# Designing a minibinder against DtcB

The target is Detocs response regulatory protein DtcB, from Gammaproteobacteria.

Target sequence: MILIVEDDAHKSSQILELVNLVIGSGAEVKLVDNVMDAVRFLFEMTPEKIILDMSLPSHKALPGQGTPVPLPTGGIEVLLELRMKSHMGLPILILTQYPEIEIEDEPVPVAESALTFQEEYGFTDIEACYYDHNDSKPWKQKTMEFLKS

Starting binder sequence: MSQIEKVLEILKELEEALEKNPNDAKKHRKQLKENYPILKEFAEEYPKKYPDITTIIDILISPEFLELEDAEFNFRLNFSTRLLIRHIERRLKK

Computed backbone of the complex, before any changes:
């Protein structure tokens, strides 16, 4: 079971294509597009792997409400819920369109963020990769390697 | 006590109630409703200064939220309470 937390339809479809390529059409995948539904899933089940965006809406809109604005640190909220449940050993790939991640009020370059997540939150199997719209080869290769691990 | 500190106190009391009686939706609905004046005043006063907080508060005080079935109400209230406490504490540097 792979949990994918991503609110961009184009990006999520690209990730799903890589899952199908690497694992096949029988792969068990859960796609959620907000922090609340990710937390709901994690309350009920423990995935084998997580692919996680940083900028995420906090929740799914109720009927009659406007669309929630993405939180730039929405993915941090998912990590904090994992930490509260003592799940810091799960394999996590952060795949973000931003060159930096704000961790404890400090901007951290994506390439350096895995060490910061280990030091600040205790995650032992976490990686981060920049999702580049203009050069998809590096993040696709990283994602495929993550899926095979 | 500042308005944001009053909101934090309300949320911590809700968090405690949800931990002690996680399935008692009647109690939690009553507790939330009792605090509507303070929550509403905060959300109307600070939408530009604290948009991450006031957006979520507006959901909690909406008619649509109160009409949720008990299990969904309890889950969303618990999630939102924890999220709001974290955001407020970061702003207060606690």
């Amino acid at each position: 079971m792979i949990l994918i937390v991503e609110d961009d339809a184009h990006k999520s479809s690209q990730i799903l294509e890589l899952v199908n390529l690497v694992i096949g059409s029988g792969a068990e995948v859960k796609l959620v597009d907000n922090v609340m539904d990710a937390v709901r899933f994690l309350f009920e089940m423990t995935p084998e792997k997580i692919i996680l965006d940083m900028s995420l809406p906090s929740h799914k809109a109720l009927p009659g409400q406007g669309t929630p604005v993405p939180l730039p640190t929405g993915g941090i909220e998912v990590l904090l819920e994992l930490r509260m449940k003592s799940h810091m050993g799960l394999p996590i790939l952060i795949l973000t369109q931003y060159p930096e991640i704000e961790i404890e009020d400090e901007p951290v370059p994506v390439a350096e963020s895995a060490l910061t997540f280990q030091e600040e939150y205790g995650f032992t199997d976490i990686e981060a990769c920049y999702y580049d719209h203009n050069d998809s080869k590096p993040w696709k290769q990283k994602t495929m390697e993550f899926l095979k691990s | 006590m500042s308005q944001i500190e009053k909101v934090l106190e309300i949320l911590k009391e809700l968090e405690e109630a949800l931990e002690k009686n996680p399935n008692d939706a009647k109690k939690h609905r009553k507790q939330l409703k009792e605090n509507y004046p303070i929550l509403k005043e905060f959300a109307e006063e600070y939408p530009k200064k604290y948009p991450d907080i006031t957006t979520i508060i507006d959901i909690l005080i909406s008619p649509e939220f109160l009409e949720l079935e008990d299990a969904e109400f309890n889950f969303r209230l618990n999630f939102s309470t924890r999220l709001l406490i974290r955001h407020i504490e970061r702003r207060l540097k606690k």

Every structure and every effect on binding described here comes from computation rather than experiment.

## Step 1: p.Leu83Met and p.Arg90Ile

The variant with p.Leu83Met and p.Arg90Ile is predicted to lose affinity, so the starting design remains the template, the best design so far. In binder helix 5, Met83 keeps leucine's contact with target Glu77 and also reaches Val35 and Ser58. However, Ile90 cannot replace arginine's salt bridge to target Glu77, and binder Arg86 loses its bridge to Glu81. The lost charge pairing may outweigh the added packing.

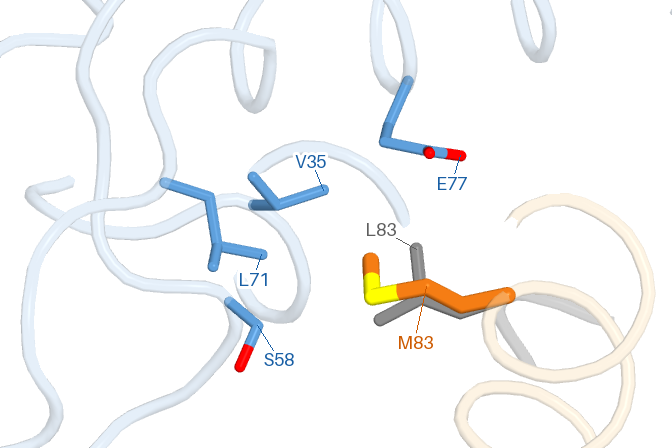
Close-up of p.Leu83Met, with the old side chain gray, the new one orange, and target Val35, Ser58, Leu71 and Glu77 blue. Only one of the repeated predictions is pictured each time, with dashes for its possible hydrogen bonds; only those that persist from model to model count as bonds in the text.

## Step 2: p.Asp52Pro, p.Ile59Gly, p.Glu64Asp and p.Arg90Gln

Here p.Asp52Pro, p.Ile59Gly, p.Glu64Asp and p.Arg90Gln are examined. Predicted binding is diminished, and the template stays. In helix 3, Pro52 sits closer to target Leu71, while Gly59 trades packing against target His59 for a backbone hydrogen bond with Gln65. Asp64, in helix 4, adds contact with target Pro63, but Gln90 gives up the Glu77 salt bridge. That loss may contribute, as may the tendency of proline and glycine to destabilize helices.

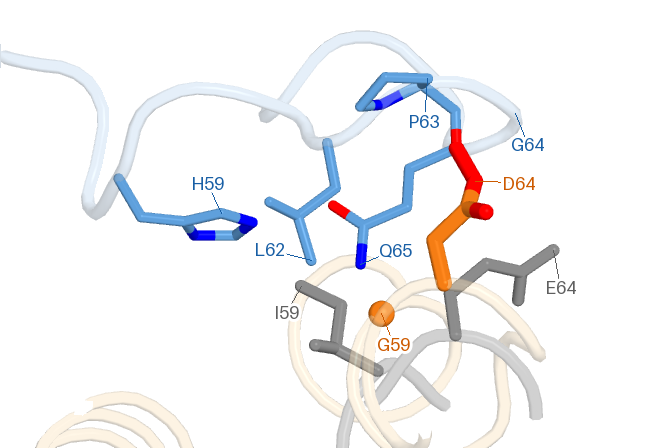
The p.Glu64Asp and p.Ile59Gly changes, with target His59, Leu62, Pro63 and Gln65.

## Step 3: p.Pro51Glu, p.Thr55Glu, p.Ser62Phe and p.Arg76Gln

Once p.Pro51Glu, p.Thr55Glu, p.Ser62Phe and p.Arg76Gln are made, the modelled interaction is strengthened, and all four enter the template. In helix 3, Glu55 now rests against target Val69 and Glu51 grazes it. In a binder loop, Phe62 replaces serine's hydrogen bond to target Gln65 with packing across Leu62, Gly64 and Gln65.

In helix 5, Gln76 still contacts target Met36 but no longer puts a positive charge beside target Arg40. Broader packing and reduced repulsion are both plausible reasons, though this step cannot separate them.

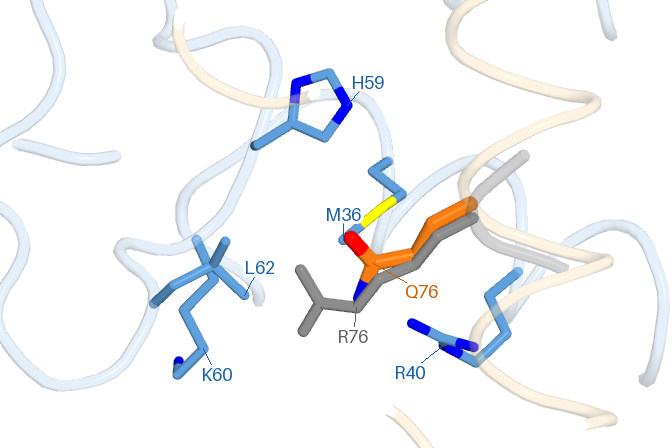
The p.Arg76Gln change, with target Met36, Arg40, His59, Lys60 and Leu62.

## Step 4: p.Glu72Ser

The p.Glu72Ser change seems to hurt predicted binding and is dropped. Binder Glu72, in helix 5, forms a salt bridge with target Arg40, whereas serine offers only a hydrogen bond. A new contact between binder Phe75 and target Phe43 does not compensate, which suggests that a negative charge opposite Arg40 matters.

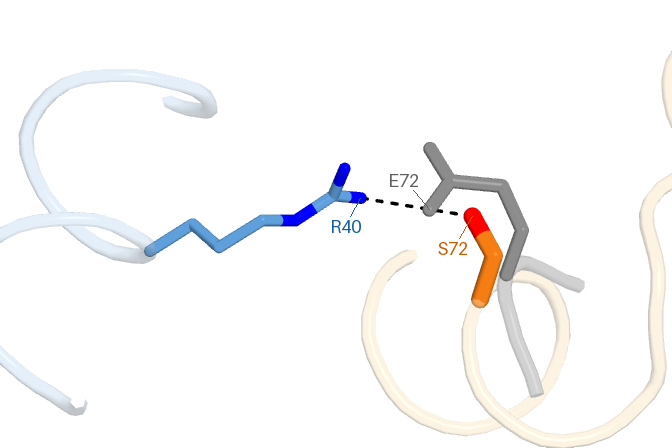
The p.Glu72Ser change beside target Arg40.

## Step 5: p.Glu51Ile, p.Phe62Glu, p.Phe75Ala and p.Leu83Phe

The expected effect of p.Glu51Ile, p.Phe62Glu, p.Phe75Ala and p.Leu83Phe is that binding gets much weaker, so none is kept. The variant cannot be placed reliably on the target, leaving its new contacts unknown. In the template, Phe62 covers the target loop around Gly64, and Phe75 lies against target Met36 and Arg40. Removing both rings is a plausible cause, but the changes at positions 51 and 83 cannot be judged separately.

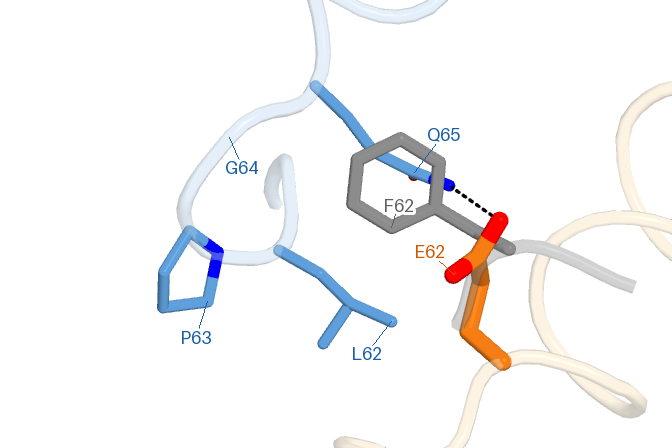
The p.Phe62Glu change, with target Leu62, Pro63, Gly64 and Gln65.

## Step 6: p.Glu55Ser, p.Leu68Phe, p.Arg86Leu and p.Arg90Tyr

Once p.Glu55Ser, p.Leu68Phe, p.Arg86Leu and p.Arg90Tyr are introduced, the computed interaction weakens sharply, and the template stands. Again the binder's placement is too uncertain to interpret. In the template, Arg86 pairs with target Glu77 and Glu81, and Arg90 also pairs with Glu77. Uncharged replacements probably leave this acidic patch poorly matched. The packing of Glu55 against target Val69, and of loop residue Leu68 against target Leu62, may suffer too.

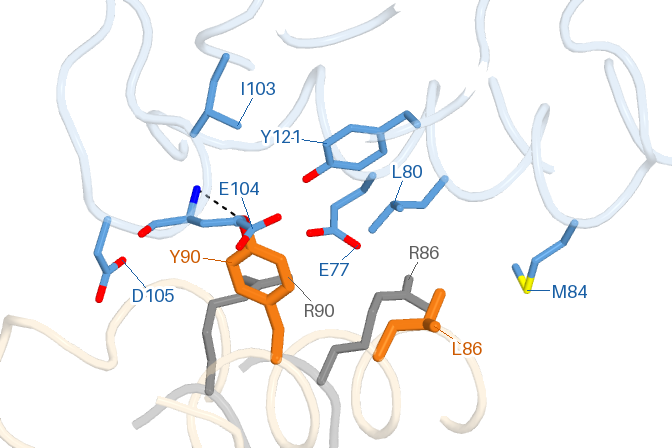
The p.Arg90Tyr and p.Arg86Leu changes, with target Glu77, Leu80, Met84 and Asp105.

## Step 7: p.Leu68Trp, p.Glu72Gly, p.Phe75Tyr and p.Gln76Asp

The variant carrying p.Leu68Trp, p.Glu72Gly, p.Phe75Tyr and p.Gln76Asp is predicted to lose much of its affinity and is set aside. Gly72 gives up the salt bridge to target Arg40, although Asp76 forms one instead. Tyr75 shifts from target Met36 and Arg40 to Val39 and Phe43, and Trp68 leaves target Leu62. Binder Phe62 and Phe65 also lose contacts with that target loop. Apparently a replacement bridge cannot make up for so much rearranged packing.

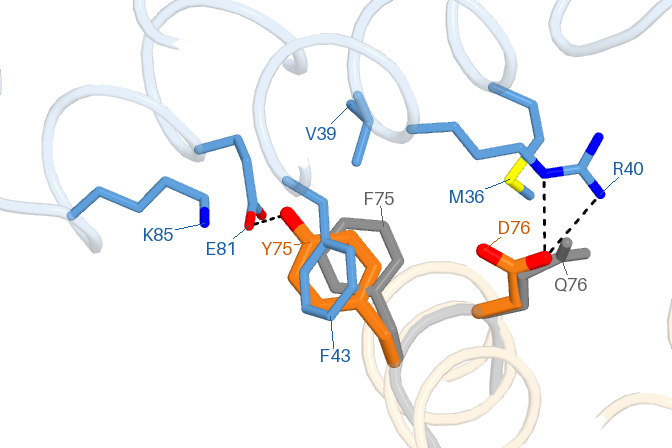
The p.Phe75Tyr and p.Gln76Asp changes, with the old binder laid onto the new pose beside target Met36, Val39, Arg40 and Phe43.

## Step 8: p.Ser80Leu

Here p.Ser80Leu is examined, and it diminishes predicted binding, so serine stays. In helix 5, Ser80 hydrogen bonds to target His59, while leucine leans on target Met36 instead. Elsewhere, binder Phe62 loses target Gly64 and Gln65, and binder Phe65 loses target Leu62. The bulkier side chain may disturb the fit against this loop.

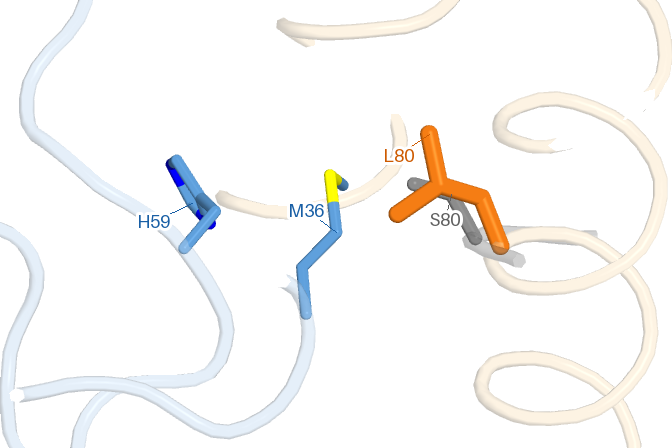
The p.Ser80Leu change, with target Met36 and His59.

## Step 9: p.Phe62Leu, p.Glu64Pro, p.Glu72Lys and p.Ser80Asp

Once p.Phe62Leu, p.Glu64Pro, p.Glu72Lys and p.Ser80Asp are made, the modelled interaction is badly undermined, and the template is retained. Lys72 loses the bridge to target Arg40 and now shares its charge. Leucine at binder position 62 keeps only Gln65 among the ring's target partners. Pro64 meets target Leu62, and Asp80 preserves the hydrogen bond to target His59. The charge reversal and thinner loop packing are the clearest suspects, and step 4 supports the former.

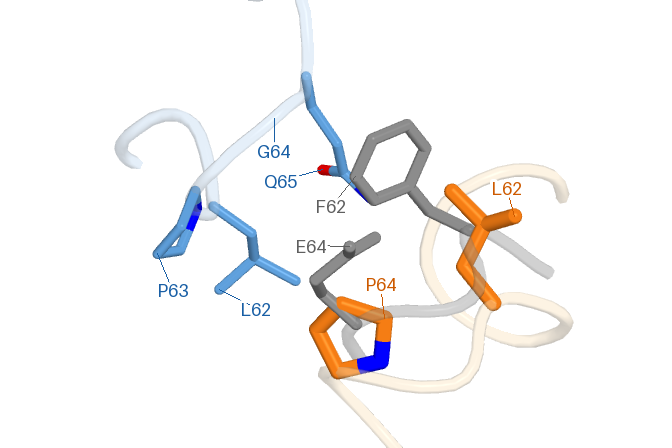
The p.Phe62Leu and p.Glu64Pro changes, with target Leu62, Pro63, Gly64 and Gln65.

## Step 10: p.Ile56Phe and p.Glu64Val

Together, p.Ile56Phe and p.Glu64Val seem to hurt predicted binding greatly, so neither is adopted. In helix 3, Phe56 presses against target Ser58, His59 and Leu71, which isoleucine only brushes. Val64, like glutamate, skims target Leu62 and Pro63. Binder His87 loses its hydrogen bond to target Glu77, perhaps because the larger ring shifts the fit, but the contacts do not fully explain so large a drop.

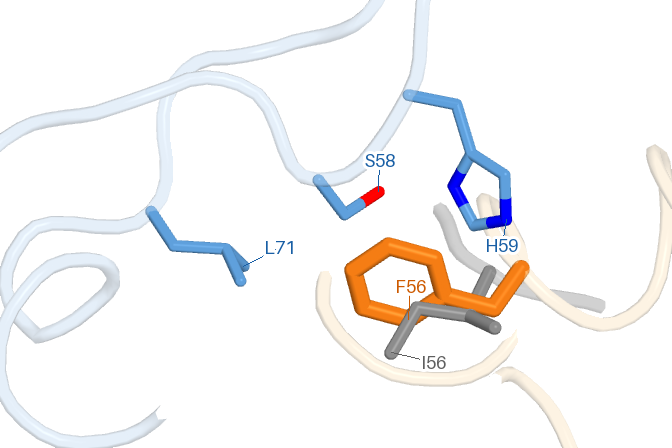
The p.Ile56Phe change, with target Ser58, His59 and Leu71.

## Step 11: p.Glu64Ala

The expected effect of p.Glu64Ala is that binding gets stronger, and Ala64 joins the template. Both the old and new helix 4 side chains make only glancing contact with target Leu62 and Pro63. The gain belongs to this change alone, yet the contacts do not reveal why.

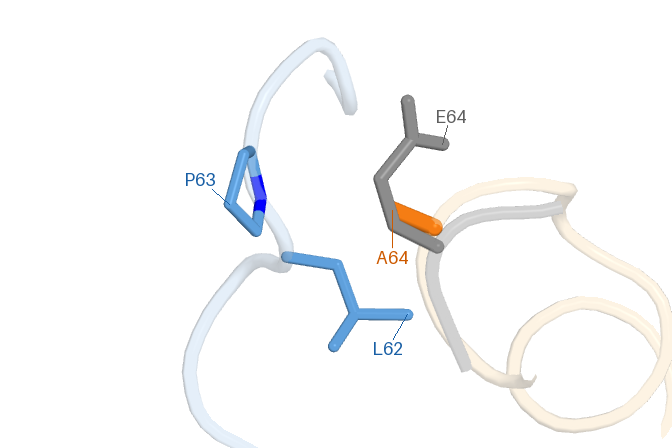
The p.Glu64Ala change, with target Leu62 and Pro63.

## Step 12: p.Ile59Leu and p.Leu83Phe

Once p.Ile59Leu and p.Leu83Phe are introduced, the computed interaction strengthens, and both are carried forward. Binder Leu59 keeps target His59 and adds Leu62, while binder Phe83 extends from target Glu77 to Ser58 and Leu71. Along helix 3, Glu51 and Ile56 settle against target Val69 and Ser58 respectively, and Glu55 hydrogen bonds to the Val69 backbone.

These gains apparently outweigh several losses, including the bond from binder Ser80 to target His59. Phe83 also appears in step 5, a reminder that a poor combination does not rule out each of its members.

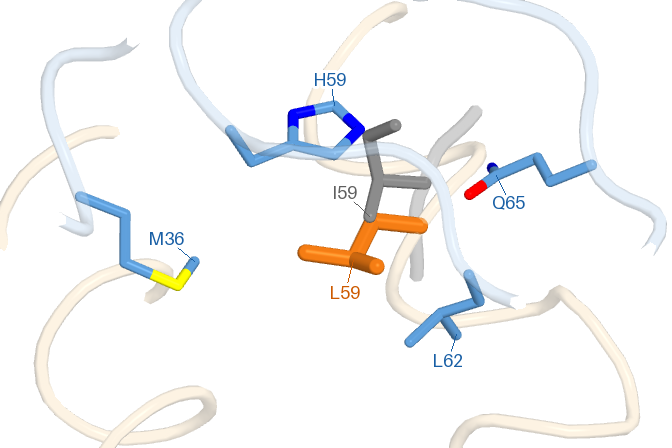
The p.Ile59Leu change, with target Met36, His59, Leu62 and Gln65.

## Step 13: p.Ile56Val

The p.Ile56Val variant is predicted to keep roughly the affinity of the template, which retains Ile56. Valine is one carbon smaller and only just reaches target Ser58, so close packing there seems to contribute little.

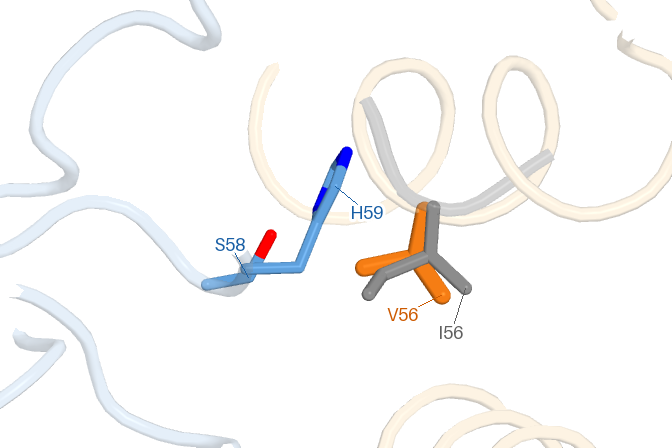
The p.Ile56Val change, with target Ser58 and His59.

## Step 14: p.Phe62Val, p.Phe75Leu, p.Phe79Leu and p.His87Asp

Here p.Phe62Val, p.Phe75Leu, p.Phe79Leu and p.His87Asp are examined. Predicted binding is greatly diminished, and all are discarded. Val62 keeps the ring's target partners, but in helix 5, Leu75 loses target Met36 and Val39 while gaining Phe43, and Leu79 loses target Val35 and Met36. Asp87 gives up histidine's hydrogen bond to target Glu77 and may be repelled by it. Poorer hydrophobic coverage and mismatched charge could both contribute.

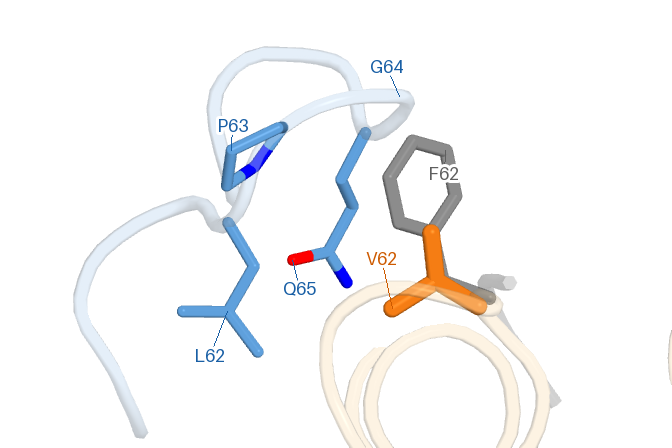
The p.Phe62Val change, with target Leu62, Pro63, Gly64 and Gln65.

## Step 15: p.Arg90Lys

Once p.Arg90Lys is made, the modelled interaction is preserved at about the template's level, so Arg90 stays. In this template, the arginine only brushes target Glu77, Leu80 and Asp105. Lysine forms a salt bridge with Asp105 without clear benefit, suggesting that either positive side chain serves here.

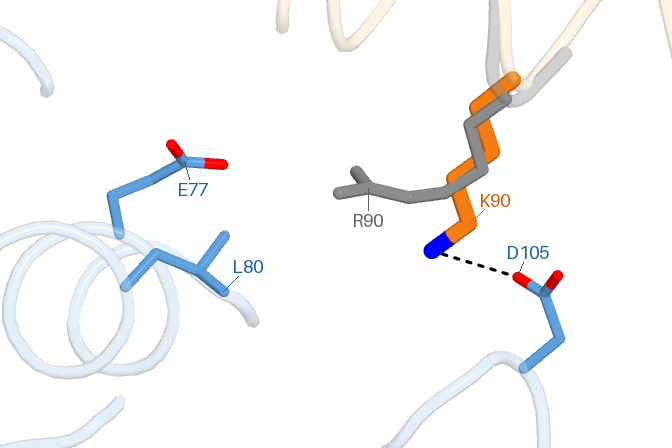
The p.Arg90Lys change, with target Glu77, Leu80 and Asp105.

## The final design and what DtcB wants

The best design is the template from step 12, predicted to bind far better than the start, with a confidently modelled interface. It carries p.Pro51Glu, p.Thr55Glu, p.Ile59Leu, p.Ser62Phe, p.Glu64Ala, p.Arg76Gln and p.Leu83Phe.

Final binder sequence: MSQIEKVLEILKELEEALEKNPNDAKKHRKQLKENYPILKEFAEEYPKKYEDITEIIDLLIFPAFLELEDAEFNFQLNFSTRFLIRHIERRLKK

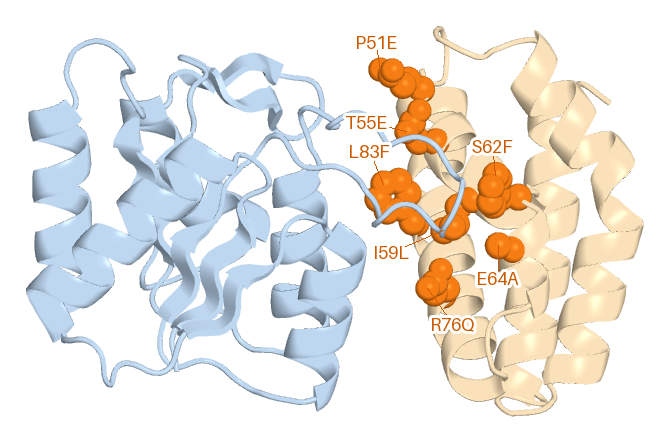
The whole final complex, with the target pale blue, the binder pale orange, and side chains that differ from the start as orange spheres.

The predictions favor broad hydrophobic packing. Binder Phe75 and Phe79 cover the target patch of Val35, Met36 and Val39, while Phe83 reaches target Ser58 and Leu71. Binder Leu59, Phe62 and Phe65 hold the target loop from His59 to Gln65, with Glu51 and Glu55 meeting target Val69. The evidence for these choices comes from contacts and combined changes, so individual contributions remain uncertain.

They also favor complementary charge: Glu72 and a neutral Gln76 near target Arg40, and Arg82, Arg86 and a hydrogen-bonding His87 facing target Glu77 and Glu81. Binder position 90 accepts arginine or lysine, position 56 accepts isoleucine or valine, and position 64 does better with alanine than glutamate.

The predictions argue against removing the acid at binder position 72, placing leucine at 80, or shrinking several aromatic side chains at once. Less certainly, they disfavor a large ring at 56 and the loss of positive charge opposite the target's acidic patch.